# A nanobody against 7,8-dihydroneopterin aldolase

The target is 7,8-dihydroneopterin aldolase from Actinomycetota.

Target sequence: MAARQIIQGEPIVDTVFLRGIKVIARHGVLDLEKAIPQPFEIDLAVHGDFREAGQTDALDKAVDYSTLGSLAVEIATSRSFNLIEALAEAIAQVILSLSGVAEVEVTVRKMKAPVAFELDHAGVTMRRTLG

Starting nanobody, numbered sequentially along the chain: QVQLQESGGGLVQAGGSLRLSCAASGRTLSTYTIGWFRQAPGKEREFVAAIRWSDGSTKYVDSVKGRFTISRDNSKNTVYLEMNSLKPEDTAVYYCGASLVQRLTESNVRYVLYWGQGTQVTVSS

Modelled complex:
Amino acid sequence: MAARQIIQGEPIVDTVFLRGIKVIARHGVLDLEKAIPQPFEIDLAVHGDFREAGQTDALDKAVDYSTLGSLAVEIATSRSFNLIEALAEAIAQVILSLSGVAEVEVTVRKMKAPVAFELDHAGVTMRRTLG
Amino acid sequence: QVQLQESGGGLVQAGGSLRLSCAASGRTLSTYTIGWFRQAPGKEREFVAAIRWSDGSTKYVDSVKGRFTISRDNSKNTVYLEMNSLKPEDTAVYYCGASLVQRLTESNVRYVLYWGQGTQVTVSS
Repeated sequence: MAARQIIQGEPIVDTVFLRGIKVIARHGVLDLEKAIPQPFEIDLAVHGDFREAGQTDALDKAVDYSTLGSLAVEIATSRSFNLIEALAEAIAQVILSLSGVAEVEVTVRKMKAPVAFELDHAGVTMRRTLG
Repeated sequence: QVQLQESGGGLVQAGGSLRLSCAASGRTLSTYTIGWFRQAPGKEREFVAAIRWSDGSTKYVDSVKGRFTISRDNSKNTVYLEMNSLKPEDTAVYYCGASLVQRLTESNVRYVLYWGQGTQVTVSS
């Protein structure tokens, strides 16, 4: 674990993010949701200290957003979850296991939620940290 | 998609040895951690050992340390579990699993993405 530097009482927290990752997948408790793939969107925000990547311009010092996106897509398309909370949790735990990641925020949006009223989407946002 | 095929199970006397193999196909394994898990009748599936494909680092459950060795063969896309000094309590169906979690342990078994069909290991006294 890289040493955390505290300046003026707060740790340094930088963010790498992806917004609007689009997948077609089956997640939900209803039989229809398990049978018919539906559109979902995923946002990722990964927090850490990225000063070394920025100062050195070295790819091996960075948290690669294409890797983050690929991991999220594979998790979302390889399993069917009953709850979008469980999908988001699985994504979070995989991303937290990567080097350089201190915290992750995962949003999963169910774009065609099966509810009796009109809305744009339903979703969950969760934040997870090491330790 | 990753397909996993276990082999090498069987019947062995206590104190004996077996070598399990898990052949993987469908994708390059470089981003995966591959693990061995076991399930005895009436019990939950438990973590046994894991190897991270990228750097070969390993993890073992305490009950098998010093007796079991996990290894990989990059050229065959195969993971092995060498089981020595087998005990009757090692009797179980052994499963190979693949995960994108970098450090596979008992606490994150639910994040295994791909499973093999399992191979029976029976240790008689």

All structures and outcomes here come from computational prediction, and none was measured at the bench.

## CDR3 and the edge of CDR1

Round 1 makes two changes in the binder's CDR3, V101→L and V109→I, and the calculation favors the pair. V101 rests against the target's V94 alone, while the longer leucine keeps that contact and also reaches Q93. Position 109 has no lasting contact as either residue. In CDR1, the binder's Y32 now leans on the target's E74, to which it already hydrogen-bonds. Fuller coverage of the helix by L101 is a plausible explanation, though the two changes are not tested separately. Both are carried forward.

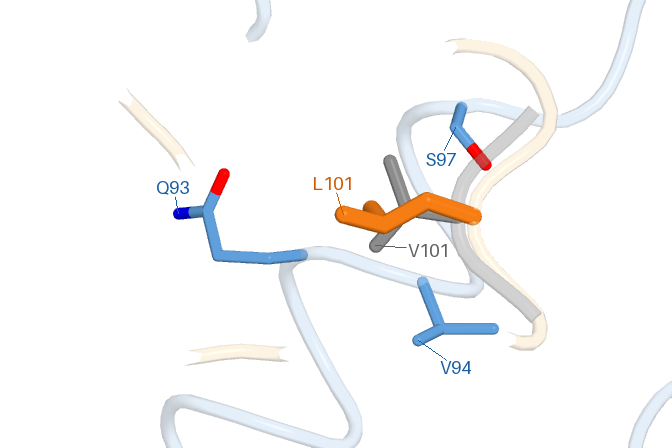
V101→L beside the target's Q93, V94 and S97, with the old side chain in gray, the new one in orange and target residues in blue. In every panel, a dashed line is a polar contact in that particular model; the text counts only contacts that most of the models share.

In round 2, T31→D in CDR1 is disfavored. Neither side chain holds a contact with the target, but the neighboring Y32 stops packing against the target's E74. A new negative charge may be unwelcome in a loop that faces a glutamate, although no direct contact shows this. T31 stays.

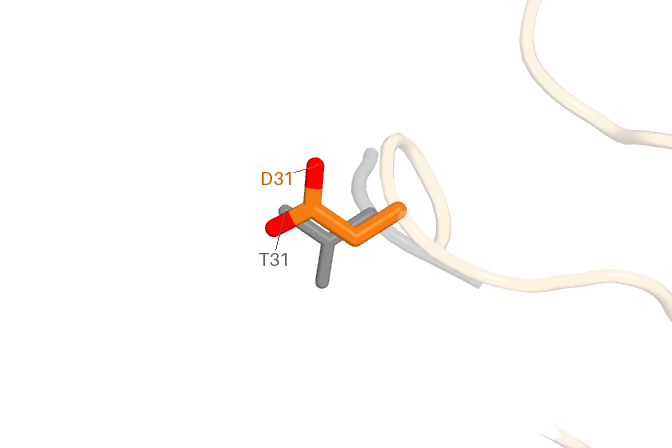
T31→D, with no target residue near enough to draw.

Round 3 pairs Q102→R with L113→I, both in CDR3, and the calculation disfavors the result. Arginine keeps the backbone hydrogen bond and packing that Q102 makes with the target's S97, but gives up L98. At this stage L113 lies across the target's E74, I75, S78 and R79, whereas isoleucine, which branches closer to the backbone, meets only E74 and S78. Either loss could matter, and neither change is kept.

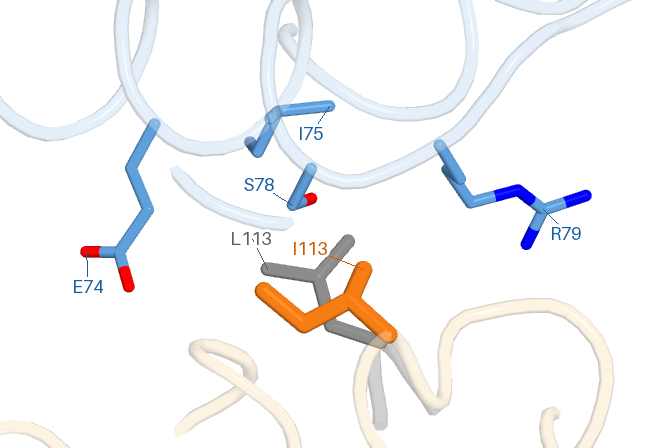
L113→I with the target's E74, I75, S78 and R79.

Round 4 shortens one CDR3 side chain, L100→A, and is strongly disfavored. The leucine sits among the target's L71, E74, I75 and V94, a largely nonpolar patch between two helices. Alanine only grazes L71, V94 and S97. The binder's Q102 also loses L98, and its L113 loses R79. I read L100 as an anchor that buries hydrophobic surface and helps seat the rest of the loop, and it remains in place.

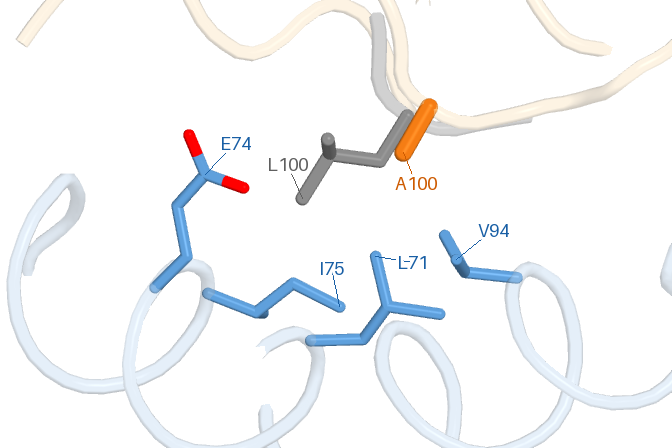
L100→A with the target's L71, E74, I75 and V94.

The change in round 5 is N108→Q, also in CDR3, and the calculation favors it. Neither amide makes a steady contact with the target, so the effect appears indirect. Elsewhere, the binder's L101 extends its packing to the target's S97 and R103 gains a hydrogen bond to Q93, while Q102 lets go of L98. The extra methylene may let the loop settle differently against this helix. Q108 joins L101 and I109 in the best design so far.

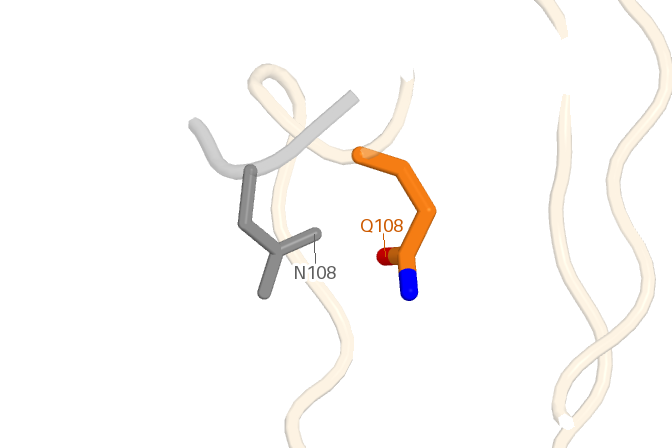
N108→Q, with no target residue close enough to be shown.

## The two helices and the R79 loop

Round 6 combines R27→L in CDR1 with Y111→L in CDR3, and the calculation strongly disfavors it. R27 forms a salt bridge with the target's E74, which an uncharged leucine cannot replace, and L27 finds no other partner. Y111 covers the target's A90 and Q93, but the smaller leucine covers only A90. The binder's L101 also comes away from Q93 and V94, with R103 picking up some packing on S97. Because a charge pair and an aromatic ring go together, their shares of the penalty are unknown. Both changes are dropped.

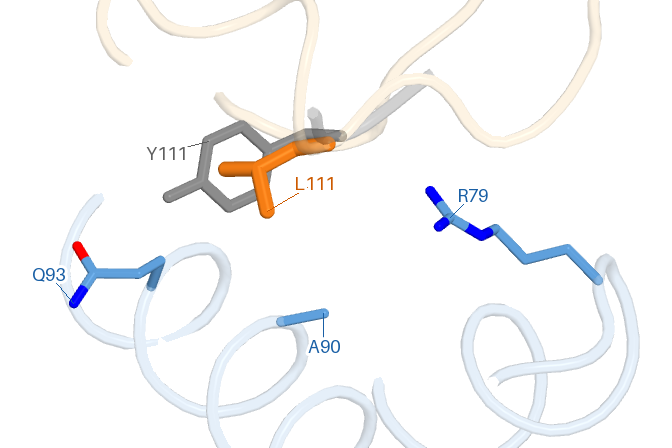
Y111→L with the target's R79, A90 and Q93.

Round 7 tries L113→F, which is also heavily disfavored. In the best design so far, L113 touches the target's I75 and R79. Phenylalanine retains both and adds A90 and V94, so contacts alone do not explain the outcome. Meanwhile the binder's R103 trades its hydrogen bond to Q93 for one to the backbone of L96, plus packing on S97. Perhaps the ring fits only by displacing the rest of CDR3. Touching more residues does not guarantee a better fit, and leucine stays.

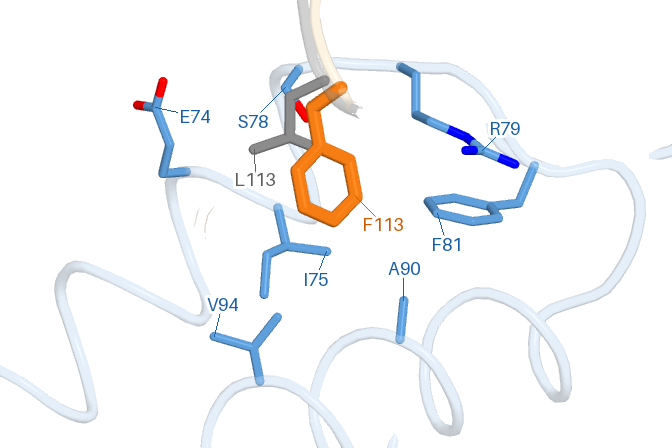
L113→F with the target's E74, I75, S78, R79, F81, A90 and V94.

With Q102→Y in round 8, the design is disfavored by a wide margin. Locally little differs, since tyrosine keeps both the backbone hydrogen bond and the packing with the target's S97. The losses lie elsewhere in the binder: L101 leaves S97, R103 no longer bonds to Q93, and L113 leaves I75, although L100 gains I75. The bulkier side chain seems to disturb the loop without finding a new partner of its own. Q102 is retained.

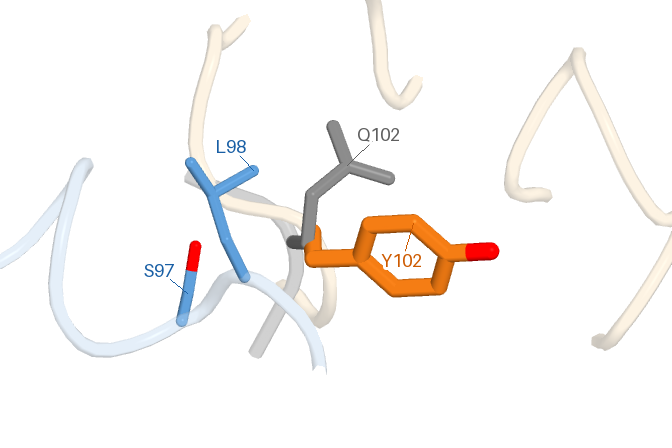
Q102→Y with the target's S97 and L98.

Round 9 introduces a charge, L113→D, and the calculation comes down strongly against it. Aspartate forms a salt bridge with the target's R79 in place of leucine's packing on I75 and R79, and the nanobody shifts on the target. Its R27 gains packing on E74 and S78 and a hydrogen bond to T77, but L100 loses L71, and L101 loses Q93 and V94. The new charge pair apparently cannot repay the lost nonpolar contact. Taken with phenylalanine, this suggests that position 113 needs both hydrophobicity and the right size. The aspartate is discarded.

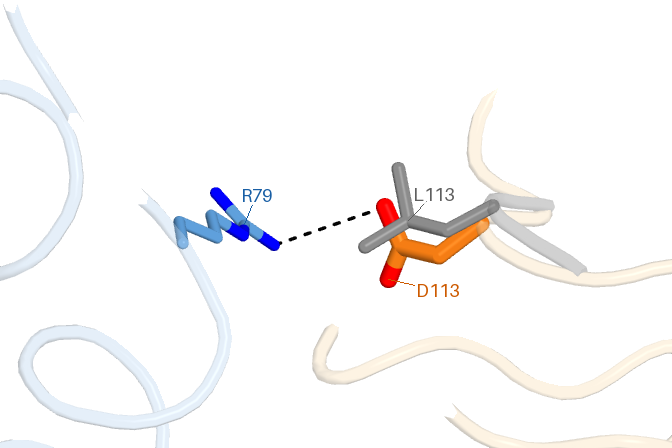
L113→D with the target's R79, the earlier binder superimposed on the new pose.

## Around the target's E74 and Q93

Round 10 brings L100→Y and R103→I together, and the pair is strongly disfavored. Tyrosine still packs against the target's L71 and E74 and adds a hydrogen bond to E74, but it gives up V94. The binder's Y32 loses its own bond to E74, so one donor has in effect replaced another. Isoleucine at 103 rests on the target's S97 but cannot hydrogen-bond to Q93, and L101 loses S97. Either change could account for the result, and neither is carried forward.

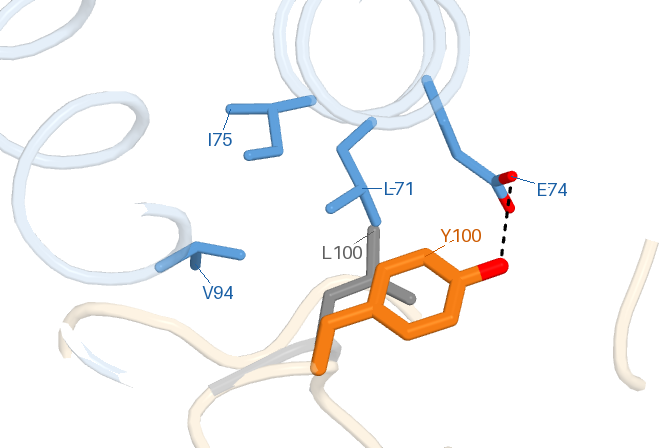
L100→Y with the target's L71, E74, I75 and V94.

In round 11 the calculation disfavors R27→W, made on its own in CDR1. The salt bridge to the target's E74 disappears, and the tryptophan settles on nothing in return. As with leucine in round 6, a hydrophobic side chain finds no surface to use here. The positive charge is probably what makes arginine useful, and R27 is kept.

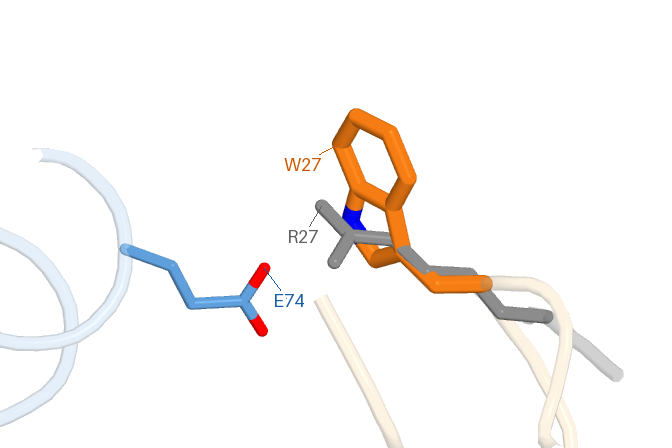
R27→W with the target's E74.

Round 12 makes I34→M in CDR1 and I109→Q in CDR3, and the calculation is essentially indifferent. Neither position holds a contact with the target before or after. Both seem tolerant, unless the two effects cancel. That position 109 accepts a polar residue also hints that L101 was the more useful change in round 1, without proving it. The best design so far keeps both isoleucines.

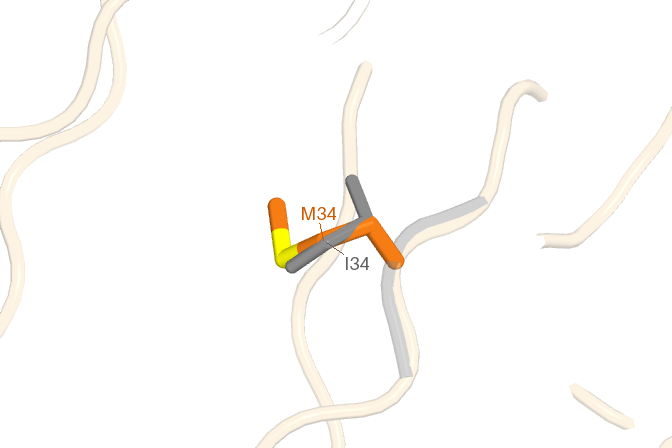
I34→M, with no target residue within drawing distance.

## The tyrosines and arms of CDR3

Round 13 replaces two tyrosines, Y111→H and Y114→F, and is sharply disfavored. The smaller, more polar histidine stays against the target's Q93 but loses A90. Phenylalanine still packs on the target's S78, yet without a hydroxyl it forfeits both hydrogen bonds that Y114 makes, to E74 and S78. Each new residue does only part of its tyrosine's job, and this round cannot say which shortfall costs more. Both tyrosines remain.

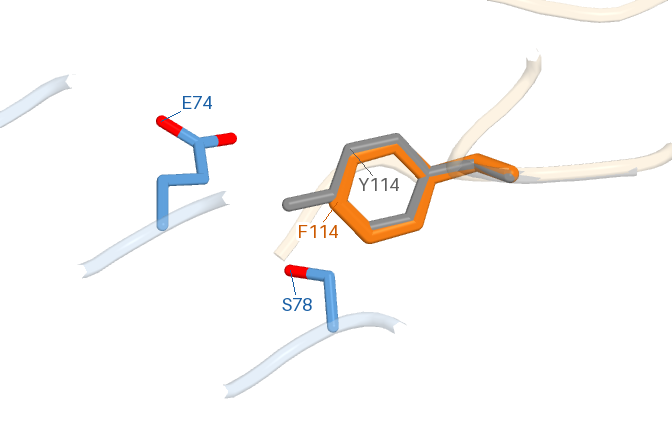
Y114→F with the target's E74 and S78.

In round 14, L100→G with Y111→L is strongly disfavored by the calculation. No reliable placement of the nanobody emerges, so there are no new contacts to interpret. Before the changes, L100 meets the target's L71, E74 and V94, and Y111 meets A90 and Q93. Glycine removes the anchoring side chain and makes the backbone more flexible. Given round 4, that could be enough, but Y111→L may contribute as well. Neither is adopted.

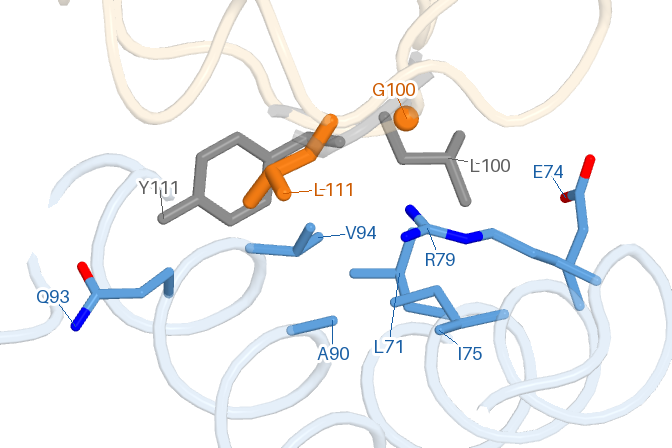
L100→G and Y111→L, superimposed on the earlier design's pose, with the target's L71, E74, I75, R79, A90, Q93 and V94.

Round 15 tests R103→I alone, and the calculation disfavors it heavily. The arginine's hydrogen bond to the target's Q93 is gone, isoleucine makes no stable contact, and the binder's L101 slips off S97. These two lost contacts are the ones that appeared with Q108, which suggests that a long polar side chain at 103 helps hold this stretch against the helix. The change could also explain round 10 by itself, leaving the effect of L100→Y unresolved. R103 stays.

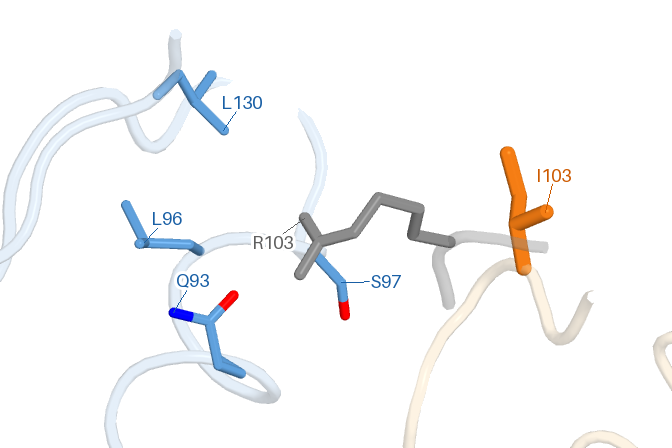
R103→I with the target's Q93, L96, S97 and L130.

## The complex as a whole

The best design overall is the one from round 5, carrying V101→L, N108→Q and V109→I. The calculation favors it strongly over the starting nanobody and predicts its interface with confidence.

Its sequence: QVQLQESGGGLVQAGGSLRLSCAASGRTLSTYTIGWFRQAPGKEREFVAAIRWSDGSTKYVDSVKGRFTISRDNSKNTVYLEMNSLKPEDTAVYYCGASLLQRLTESQIRYVLYWGQGTQVTVSS

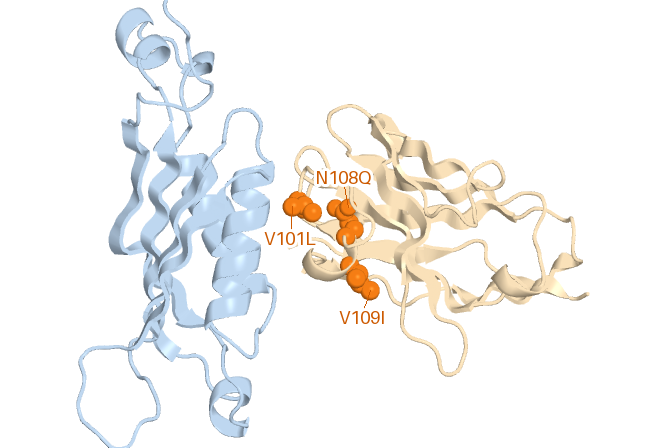
The whole final complex, with the target in pale blue, the binder in pale orange and the side chains that differ from the start as orange spheres.

## What this target wants from a binder

The predictions favor a core of medium-sized aliphatic side chains on CDR3. The binder's L100 lies against the target's L71, E74 and V94, L101 runs along Q93, V94 and S97, and L113 covers I75 and R79. Y111 extends this surface over A90 and Q93, though it is never changed alone.

Around that core, they favor polar partners. The target's E74 takes a salt bridge from the binder's R27 and hydrogen bonds from Y32 and Y114, with Y114 also bonding to S78. R103 bonds to the target's Q93, and backbone hydrogen bonds link Q102 to S97 and R110 to R79. Glutamine at 108 is preferred to asparagine, apparently through its effect on the loop.

The predictions argue against shrinking L100, placing an aromatic ring at 102 or 113, adding an acid at 31 or 113, and replacing R27 or R103 with hydrophobic residues. They favor keeping the existing contacts together, since a new one does not help in these models when it comes with losses along the rest of CDR3.